Biochemist: This site poses a mixed problem. The target, a transcriptional repressor from Bacillota, offers an exposed strand whose backbone can pair with a strand from a binder, but around it lie greasy helix side chains, polar loops and several charges. A binder has to satisfy all of these at once. The starting point is an 80-residue minibinder.

Target sequence: MKSNSSRTLLEKAGLKYSRQREALLDILKEQSTPITIEQLDDITKQNKLSINLSTIYRILDAFLKHDMIEKAFNVPSQSYVIELKHSHHRHFLICLDCQKMIPINHCPMHDIIDQIEKEQDFHVSAHQLEIHGYCSDCIKNH

Starting binder sequence: GRDTTTVRVRREPGKLTVEVTYIYEGPPSLRSRSGRPPSVRERFELTFRASDADVARVAARIARHPARFARRLFRRMARR

The predicted pose of the binder on its target:
Amino acid sequence: MKSNSSRTLLEKAGLKYSRQREALLDILKEQSTPITIEQLDDITKQNKLSINLSTIYRILDAFLKHDMIEKAFNVPSQSYVIELKHSHHRHFLICLDCQKMIPINHCPMHDIIDQIEKEQDFHVSAHQLEIHGYCSDCIKNH
Amino acid sequence: GRDTTTVRVRREPGKLTVEVTYIYEGPPSLRSRSGRPPSVRERFELTFRASDADVARVAARIARHPARFARRLFRRMARR
């Protein structure tokens, strides 16, 4: 399926389009969990993108300043992780056994919200999604 | 498993707020050691701004069949 999501994200954020910015956004959209900058750099090399590390930092700094991504320190790995900022909300699976909170990177509610606002006279002013289940480590016990 | 859908309607001058909540609880056989089953909770808050007369008309329409409104709303997401 053809998508203009990364280009649209840049335009909505007020950033000029560049092929390198689009490529980094496309990579971040595919990640199921937050990743380190080192992991992002590795993925660009795997995809044979000519984006050096200093350029990656510069692009990510712009994304951070324009509220496109979140940056957090991950204590287990002793490193910073980044992820796309989803539209006004984050959704989590909460593991019933170990209480781990696992972010849901692809939100099916986002498509539903877009359709409501396009095809109905209603505006979606808030939404919440909570999922309680079992993480991949704990599902083996069920 | 069991599911529950609730619709709450709040009317104000020129504004209608509709809250739709869906809760699914999985079967007892999937309960954790703490006794909680897997679950999904989904909530939407919808607003509609119009004349007082239109707000009243839409509120009355939803109040007649609130569960139907919620189910139809989700089905109409894929309008042709």
């Amino acid at each position: 399926m053809k998508s203009n999501s990364s280009r649209t994200l840049l335009e909505k954020a007020g950033l000029k389009y560049s092929r390198q910015r689009e490529a980094l956004l496309d990579i971040l959209k595919e990640q199921s969990t937050p990743i380190t900058i080192e992991q992002l750099d590795d993925i660009t090399k795997q995809n044979k993108l000519s984006i050096n590390l200093s350029t990656i930092y510069r692009i990510l700094d712009a994304f951070l300043k324009h509220d496109m991504i979140e940056k957090a320190f991950n204590v287990p790995s002793q490193s910073y992780v980044i992820e796309l900022k989803h539209s006004h909300h984050r959704h989590f699976l909460i593991c019933l056994d170990c209480q781990k909170m696992i972010p849901i990177n692809h939100c099916p509610m986002h498509d539903i919200i877009d359709q409501i606002e396009k095809e109905q006279d209603f505006h979606v002013s808030a939404h919440q999604l909570e999922i309680h289940g079992y993480c991949s480590d704990c599902i083996k016990n069920h | 498993g069991r599911d529950t859908t609730t619709v709450r309607v709040r009317r104000e001058p020129g504004k209608l707020t509709v809250e739709v909540t869906y809760i699914y609880e999985g079967p007892p056989s999937l309960r954790s050691r703490s006794g909680r089953p897997p679950s999904v909770r989904e909530r939407f808050e919808l607003t509609f701004r119009a004349s007082d007369a239109d707000v009243a008309r839409v509120a009355a329409r939803i109040a007649r069949h609130p569960a139907r409104f919620a189910r139809r709303l989700f089905r109409r997401m894929a309008r042709r």

Structural biologist: The structures here are computed models, and whether each change helps, hurts or does nothing was also judged by computation, not measured. In the starting model, binder strand 39–47 pairs with target residues 123–132. Binder Phe44 and Leu46 reach the target's hydrophobic helix residues, while binder Ser32, Arg36 and Pro38 lie against target Leu96.

Biochemist: The first variant puts tyrosine in place of Phe48 and lysine in place of Ser51. What were those residues doing?

Structural biologist: Phe48, at the end of the pairing strand, lies against target Asp121 and Phe122. Ser51, in the following loop, has no steady contact. The variant is superior by the score and becomes the current lead. Tyr48 keeps both neighbors and Lys51 still touches nothing steadily, so the contacts don't explain the gain. A polar hydroxyl near Asp121 may help, but the two substitutions can't be separated.

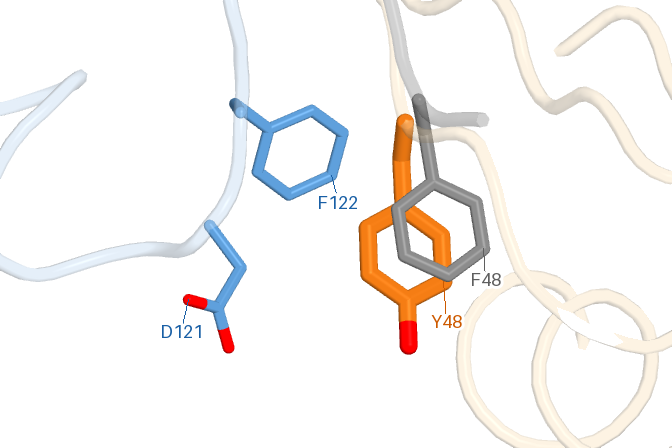
Tyrosine in place of binder Phe48, near target Asp121 and Phe122; the old side chain is gray, the new one orange and the target blue. These views use one predicted model apiece and draw its polar contacts as dashes; only those that persist from model to model count as bonds in the text.

Biochemist: Next, lysine in place of Arg41 and arginine in place of Leu46, both in the pairing strand.

Structural biologist: Arg41 pairs backbone to backbone with target Glu130, and Leu46 sits against target Phe122 and Val124. This variant is predicted to be strongly deleterious, so the lead is unchanged. The model no longer places the binder with confidence, which leaves no new contacts to read. A likely contributor is the charge that Arg46 brings to a greasy pocket, though Lys41 came with it.

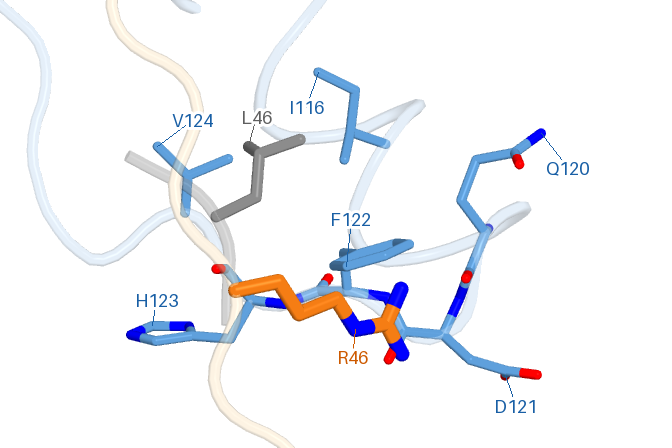
Arginine in place of binder Leu46, laid onto the earlier design's pose, with target Ile116, Phe122 and Val124 among the residues drawn.

Biochemist: What about tryptophan in place of Pro37, with asparagine in place of Arg76?

Structural biologist: Pro37, in a loop, only grazes target Leu96. Arg76, on the helix, forms a salt bridge with target Glu119. Even so, the pair is predicted to be neutral, and the lead stays. Trp37 makes the same marginal contact, while Asn76 gives up the salt bridge and rests against target Gln115. Perhaps that surface salt bridge contributes little, although a small gain at one position could mask a small loss at the other.

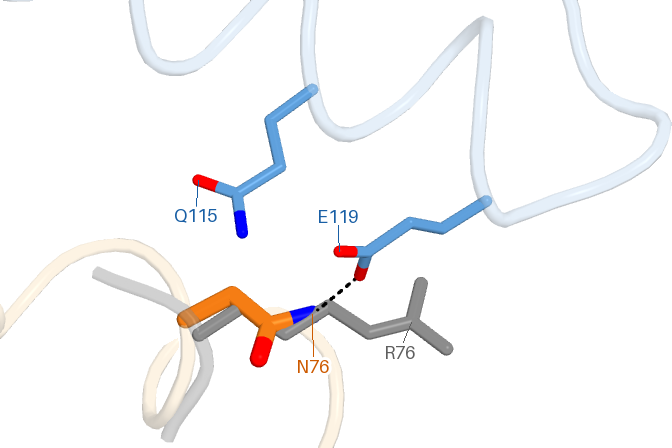
Asparagine in place of binder Arg76, near target Gln115 and Glu119, with the old binder laid onto the new pose.

Biochemist: Now alanine in place of Leu30 and proline in place of Thr47.

Structural biologist: Leu30 uses its backbone to hydrogen-bond target Tyr134. Thr47 pairs with target His123 through its backbone and also hydrogen-bonds that residue's backbone through its side chain. The double change is expected to reduce affinity sharply, and the lead is kept. No trustworthy placement survives. Proline has no backbone N–H to offer a pairing strand, which probably matters here, but Ala30 could share the blame.

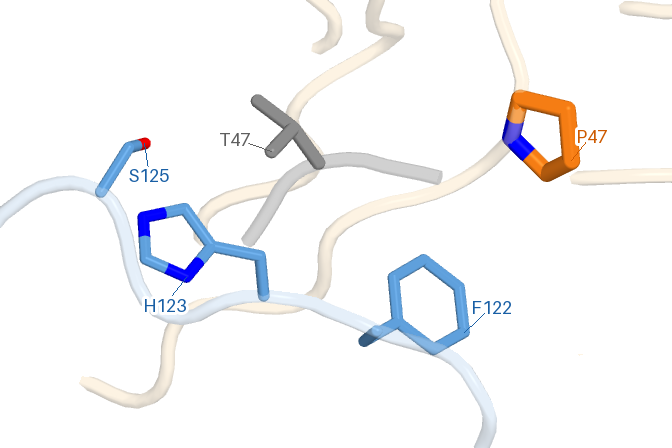
Proline in place of binder Thr47, laid onto the earlier design's pose, near target Phe122, His123 and Ser125.

Biochemist: Then arginine in place of Pro38 and glutamate in place of Arg41.

Structural biologist: Pro38 covers part of target Leu96, and Arg41 again is the backbone partner of Glu130. By the score this variant is far inferior; the lead doesn't move. Its binding pose is uncertain. Glu41 would put a negative charge close to the target's own Glu130, a plausible source of repulsion, but the effect of Arg38 isn't isolated.

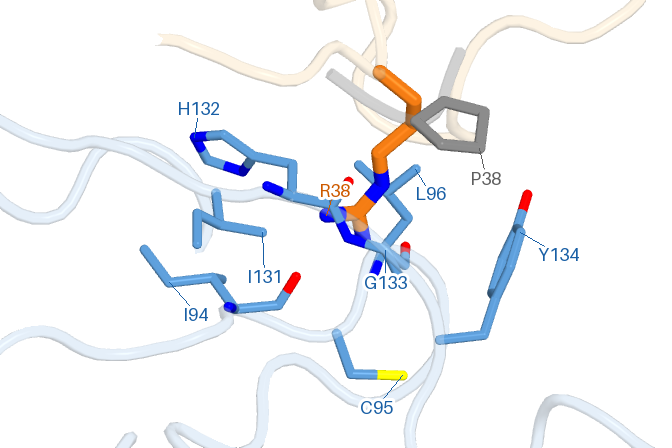
Arginine in place of binder Pro38, laid onto the earlier design's pose, with target Leu96, Ile131 and Tyr134 among the residues drawn.

Biochemist: Leu30 comes up again, this time replaced by aspartate, with lysine in place of Arg80.

Structural biologist: Leu30 still offers its backbone to target Tyr134, and Arg80, at the chain's end, has no steady contact. A large loss of affinity is expected, so the lead remains. The model can't settle on an interface. Since Lys80 keeps the charge of a residue that touched nothing, Asp30 is the likelier culprit, perhaps because it swaps a greasy side chain for a charged one.

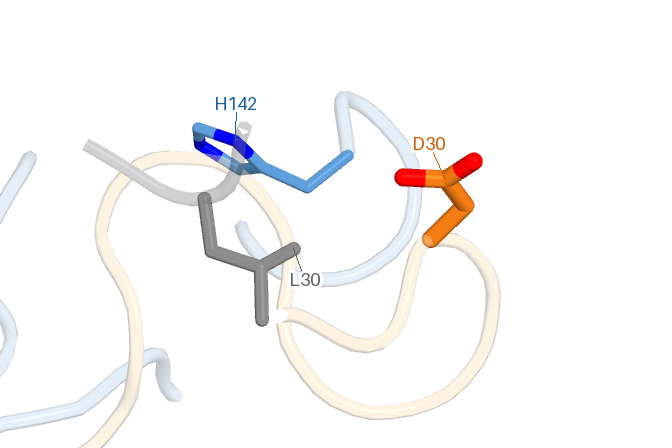
Aspartate in place of binder Leu30, laid onto the earlier design's pose, near target His142.

Biochemist: How does isoleucine in place of Phe44 fare, alongside phenylalanine in place of Met77?

Structural biologist: Phe44, mid-strand, lies on target Met109 and His127; Met77, on the helix, lies on target Ile112. The variant is predicted to be neutral and isn't carried forward. Ile44 and Phe77 touch the same residues as their predecessors. Both exchanges trade one hydrophobic side chain for another, which may be why little changes.

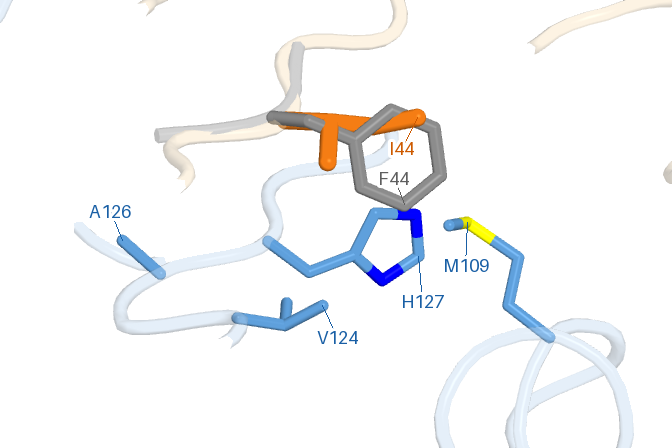
Isoleucine in place of binder Phe44, near target Met109, Val124, Ala126 and His127, with the old binder laid onto the new pose.

Biochemist: Back to position 48: arginine in place of Tyr48, plus asparagine in place of Asp54.

Structural biologist: Tyr48 touches target Asp121 and Phe122, while Asp54, in the loop, has no steady contact. This variant is superior by a wide margin and becomes the current lead. Arg48 stays on Phe122, and Asn54 just reaches it. Elsewhere, binder Leu30 now covers Tyr134, Ser29 gains a backbone hydrogen bond to His142, and Val18 and Pro38 lose contacts. Together the substitutions add a positive charge and remove a negative one near acidic Asp121, which may explain the gain, though no salt bridge to Asp121 appears.

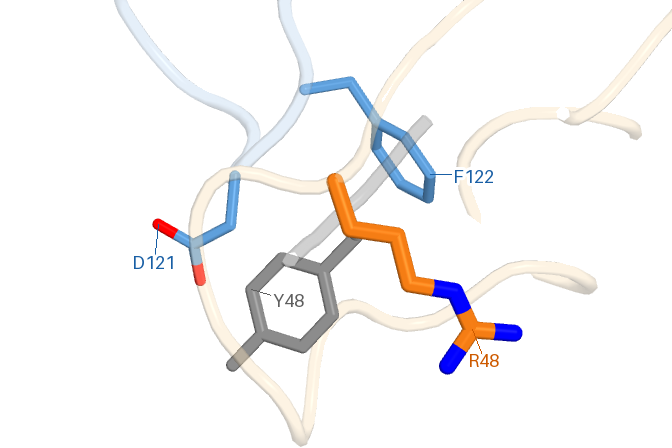
Arginine in place of binder Tyr48, near target Asp121 and Phe122.

Biochemist: With that lead, consider proline in place of Arg33 and tyrosine in place of Arg48.

Structural biologist: Arg33, in a loop, lightly brushes target Asp97, and Arg48 rests on Phe122. The variant is predicted to be highly deleterious; Arg33 and Arg48 are retained. Confidence in the pose is lost. Both substitutions remove positive charge, one near Asp97 and one near Asp121, so weaker electrostatic attraction is a reasonable guess, without saying which matters more.

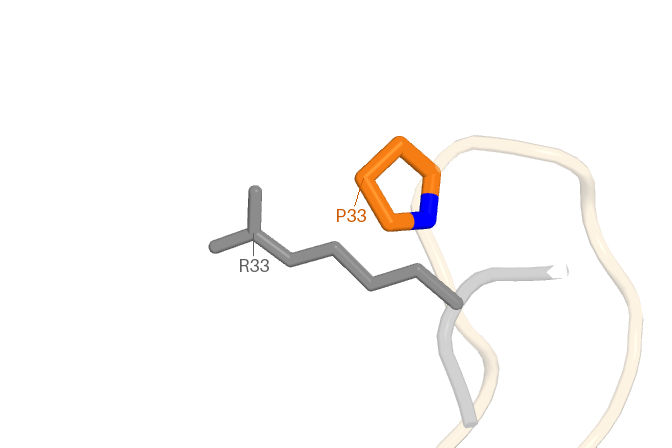
Proline in place of binder Arg33, laid onto the earlier design's pose, with no target residue close enough to be drawn.

Biochemist: And the same tyrosine in place of Arg48, now with leucine in place of Arg61?

Structural biologist: Arg61, on the helix, lies along target Ile112 and hydrogen-bonds Gln115. Arg48 keeps its place on Phe122. Again the variant is much inferior by the score, and the lead holds. No reliable interface is modelled. Leu61 can't make the polar contact with Gln115, a probable cost, but Tyr48 is present too.

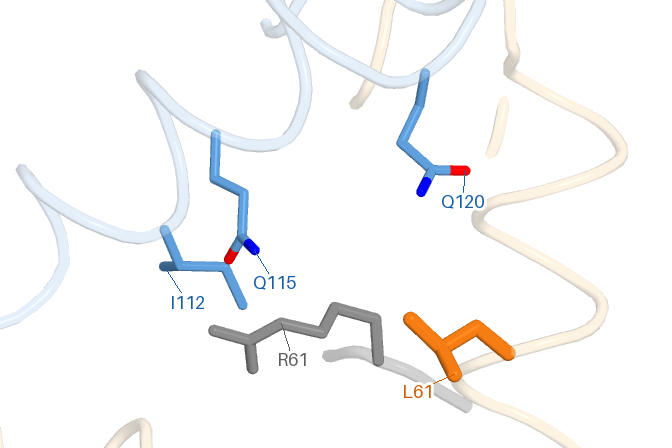
Leucine in place of binder Arg61, laid onto the earlier design's pose, near target Ile112, Gln115 and Gln120.

Biochemist: Next come alanine in place of Leu46 and leucine in place of Phe69.

Structural biologist: Leu46 fills space against target Ile116 and Phe122, and Phe69, on the helix, covers target Pro108. Affinity is expected to fall steeply, leaving the lead as it was. The binder has no dependable position in the model. Both new side chains are smaller, so lost hydrophobic contact is the simplest inference, shared between the two sites.

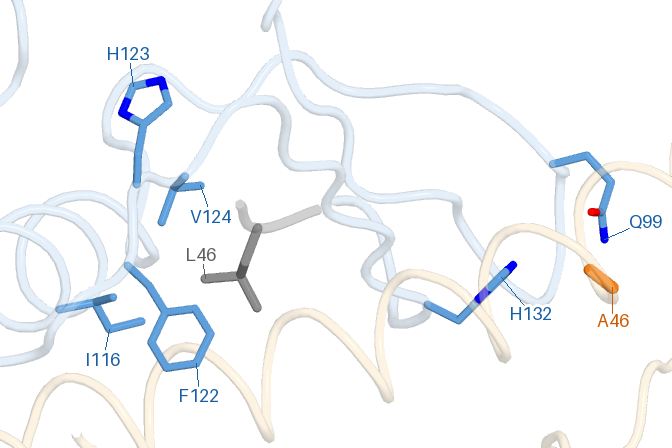
Alanine in place of binder Leu46, laid onto the earlier design's pose, with target Ile116, Phe122 and Val124 among the residues drawn.

Biochemist: Leucine in place of Phe44, then, with tyrosine in place of His65.

Structural biologist: Phe44 now spans target Met109, Ile112, Ile113 and Ile116. His65 touches Met109 and Ile112, and its side chain hydrogen-bonds the backbone of Pro108. The variant is inferior by the score, so it is set aside. Leu44 loses Ile112 and Ile116 but reaches Val124 and His127. Tyr65 keeps the hydrogen bond, and binder Arg61 gains a salt bridge with Glu119. Leucine's poorer coverage of the isoleucines may contribute, but size alone isn't the rule, since isoleucine at 44 was tolerated in the earlier lead.

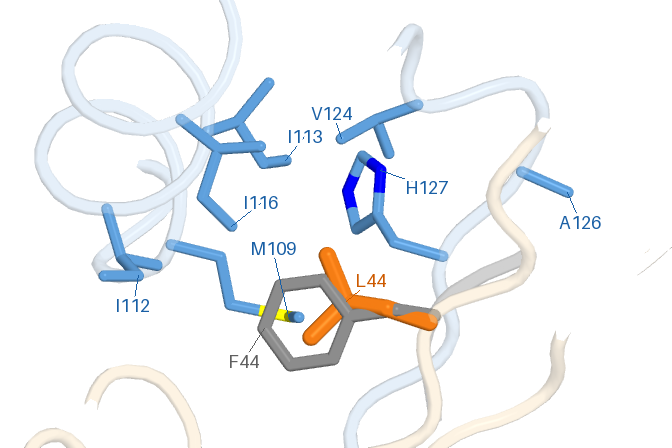
Leucine in place of binder Phe44, with target Met109, Ile112, Ile113 and Ile116 among the residues drawn.

Biochemist: In the loop, glycine replaces Ser29 and valine replaces Arg36.

Structural biologist: Ser29 gives target His142 a backbone hydrogen bond, and Arg36 lies against Leu96. This pair is predicted to be neutral, and the lead is not replaced. Gly29 retains the bond, and Val36 still covers Leu96. That fits the chemistry: a backbone bond doesn't need the serine side chain, and valine is hydrophobic like its leucine neighbor.

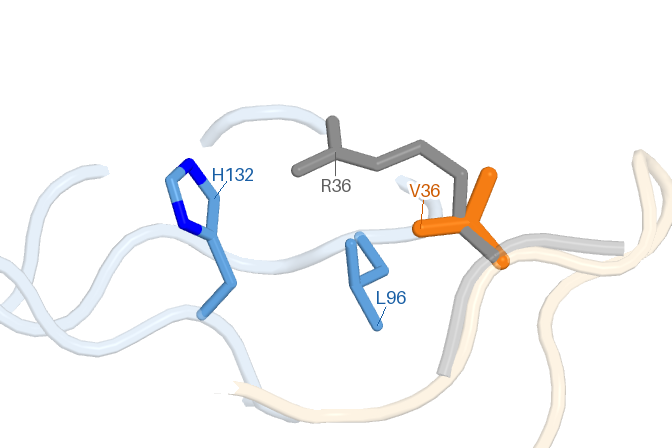
Valine in place of binder Arg36, near target Leu96 and His132.

Biochemist: What follows from arginine in place of Glu42 and lysine in place of Val58?

Structural biologist: Glu42 contacts target Met109 from the strand. Val58, on the helix, nestles among Ile116, Gln120 and Phe122. The result is predicted to be severely deleterious, and neither change is adopted. The computed complex loses its definition. Lys58 would bring charge into a largely hydrophobic spot, a likely penalty, while the share due to Arg42 is unknown.

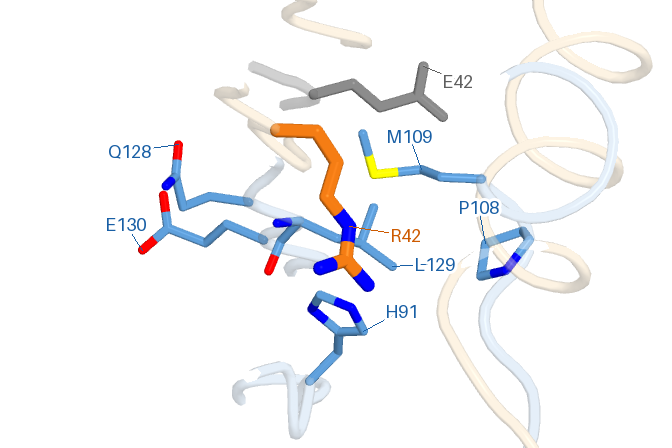
Arginine in place of binder Glu42, laid onto the earlier design's pose, with target Met109, Gln128 and Glu130 among the residues drawn.

Biochemist: Alanine in place of Leu16 and tyrosine in place of Arg49?

Structural biologist: Leu16, on a neighboring strand, rests on Phe122. Arg49 pairs through its backbone with Asp121, hydrogen-bonds the backbone of Glu117 through its side chain, and touches Asp121 and Phe122. The variant is expected to reduce affinity, though not as drastically as some, and the lead stands. Ala16 has no steady contact; Tyr49 keeps only Phe122. Losing arginine's polar contacts beside two acidic residues may hurt, as may the smaller Ala16.

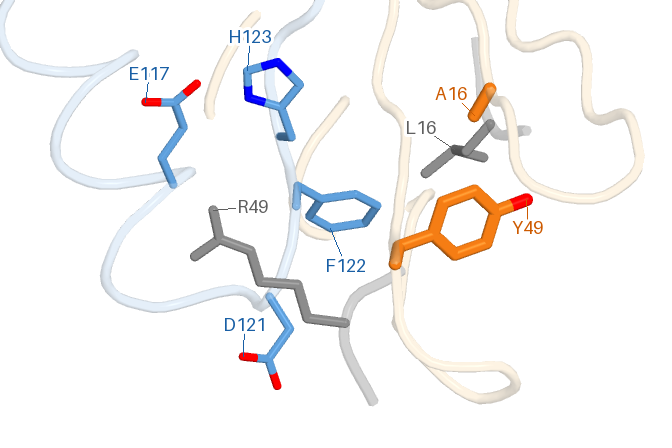
Tyrosine in place of binder Arg49 and alanine in place of binder Leu16, near target Glu117, Asp121, Phe122 and His123.

Biochemist: Position 36 again, now glycine in place of Arg36, with lysine in place of Arg61.

Structural biologist: Arg36 covers Leu96, and Arg61 combines its contact with Ile112 and its hydrogen bond to Gln115. By the score the variant is far inferior, so both arginines stay. Gly36 hardly meets Leu96 or Tyr134, and binder Arg31 and Ser32 lose their backbone hydrogen bonds to Tyr134. Lys61 keeps Gln115 but not Ile112. With no side chain, glycine can't cover Leu96 as arginine or valine does, a plausible part of the loss.

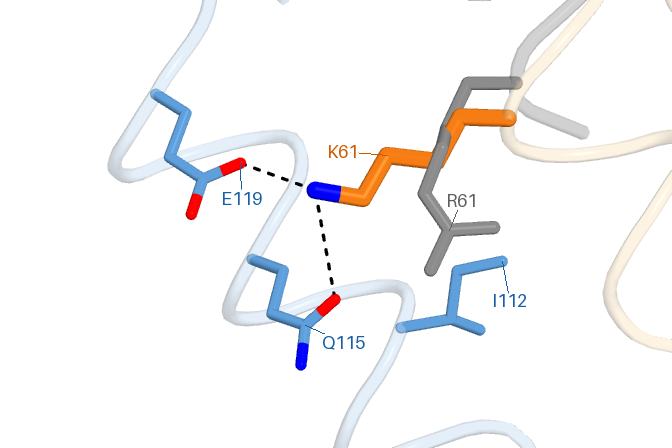
Lysine in place of binder Arg61, near target Ile112, Gln115 and Glu119.

Biochemist: Now serine in place of Glu45 and histidine in place of Phe69.

Structural biologist: Glu45 pairs through its backbone with target Ser125 and Ala126 and also lies on Ala126. Phe69 covers Pro108. A marked drop in affinity is expected, and the lead persists. Nothing in the new model can be placed with assurance. Histidine is more polar than phenylalanine and so may suit Pro108 less well, but Ser45 may be equally responsible.

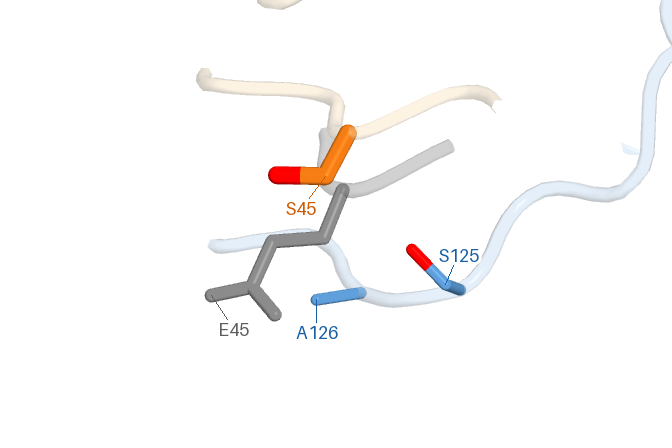
Serine in place of binder Glu45, near target Ser125 and Ala126.

Biochemist: And aspartate in place of Glu42, with leucine in place of Phe44?

Structural biologist: Glu42 touches Met109; Phe44 spans Met109, Ile112, Ile113 and Ile116. The variant is predicted to be deleterious, and the lead keeps its glutamate and phenylalanine. Asp42 hydrogen-bonds target His127 and meets Leu129, while Leu44 holds Ile113, Val124 and His127. Neither now touches Met109, so reduced hydrophobic cover there is a fair inference, despite the new hydrogen bond.

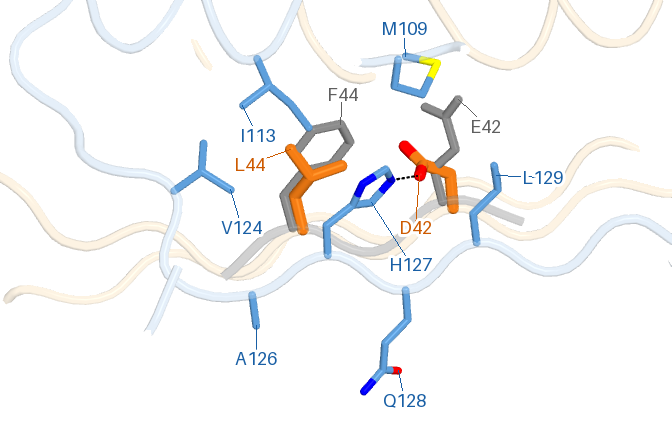
Leucine in place of binder Phe44 and aspartate in place of binder Glu42, with target Met109, Ile113, His127 and Leu129 among the residues drawn.

Biochemist: Which design stands at the end?

Structural biologist: The one with arginine at 48, lysine at 51 and asparagine at 54. It is far superior to the start by the score, and its interface is modelled with confidence, though real binding remains untested.

Final binder sequence: GRDTTTVRVRREPGKLTVEVTYIYEGPPSLRSRSGRPPSVRERFELTRRAKDANVARVAARIARHPARFARRLFRRMARR

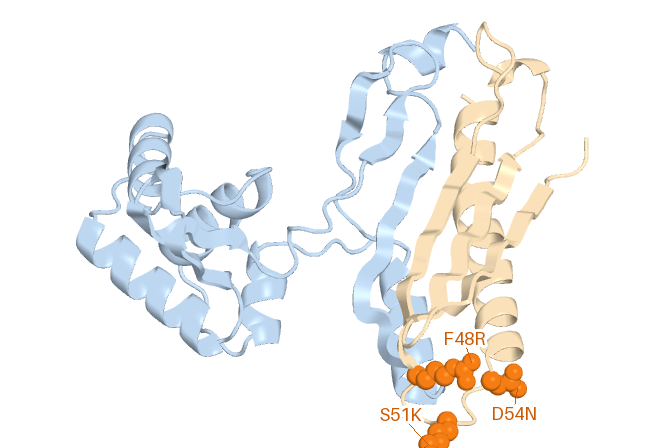
The whole final complex, with the target pale blue, the binder pale orange and the side chains that differ from the start shown as orange spheres.

Biochemist: So what does this target want from a binder?

Structural biologist: The predictions favor a strand, 39 to 47, that keeps its backbone pairing with target residues 123 to 132; proline at 47 is a poor prospect. Within it, position 46 favors leucine, since both arginine and alanine accompany large losses. Position 44 wants a broad hydrophobic side chain: phenylalanine is the safe choice, isoleucine was tolerated once, and leucine appears in two inferior variants. Glutamate at 42 is also best left alone.

Biochemist: And around the strand?

Structural biologist: Near Asp121, arginine at 48 is favored: it arrived with the largest gain, and both returns to tyrosine came with heavy losses, though always beside another substitution. Arginine at 49 also looks worth keeping. On the helix, the models favor valine at 58, phenylalanine at 69 and arginine at 61, which serves both Ile112 and Gln115. In the loop, Leu96 needs cover from position 36, where arginine or valine will do but glycine is doubtful, and leucine at 30 is preferable to alanine or aspartate. Avoid charge in the greasy pockets and added negative charge near Asp121 or Glu130. Because every variant carried two substitutions, these are preferences to test one at a time, not settled rules.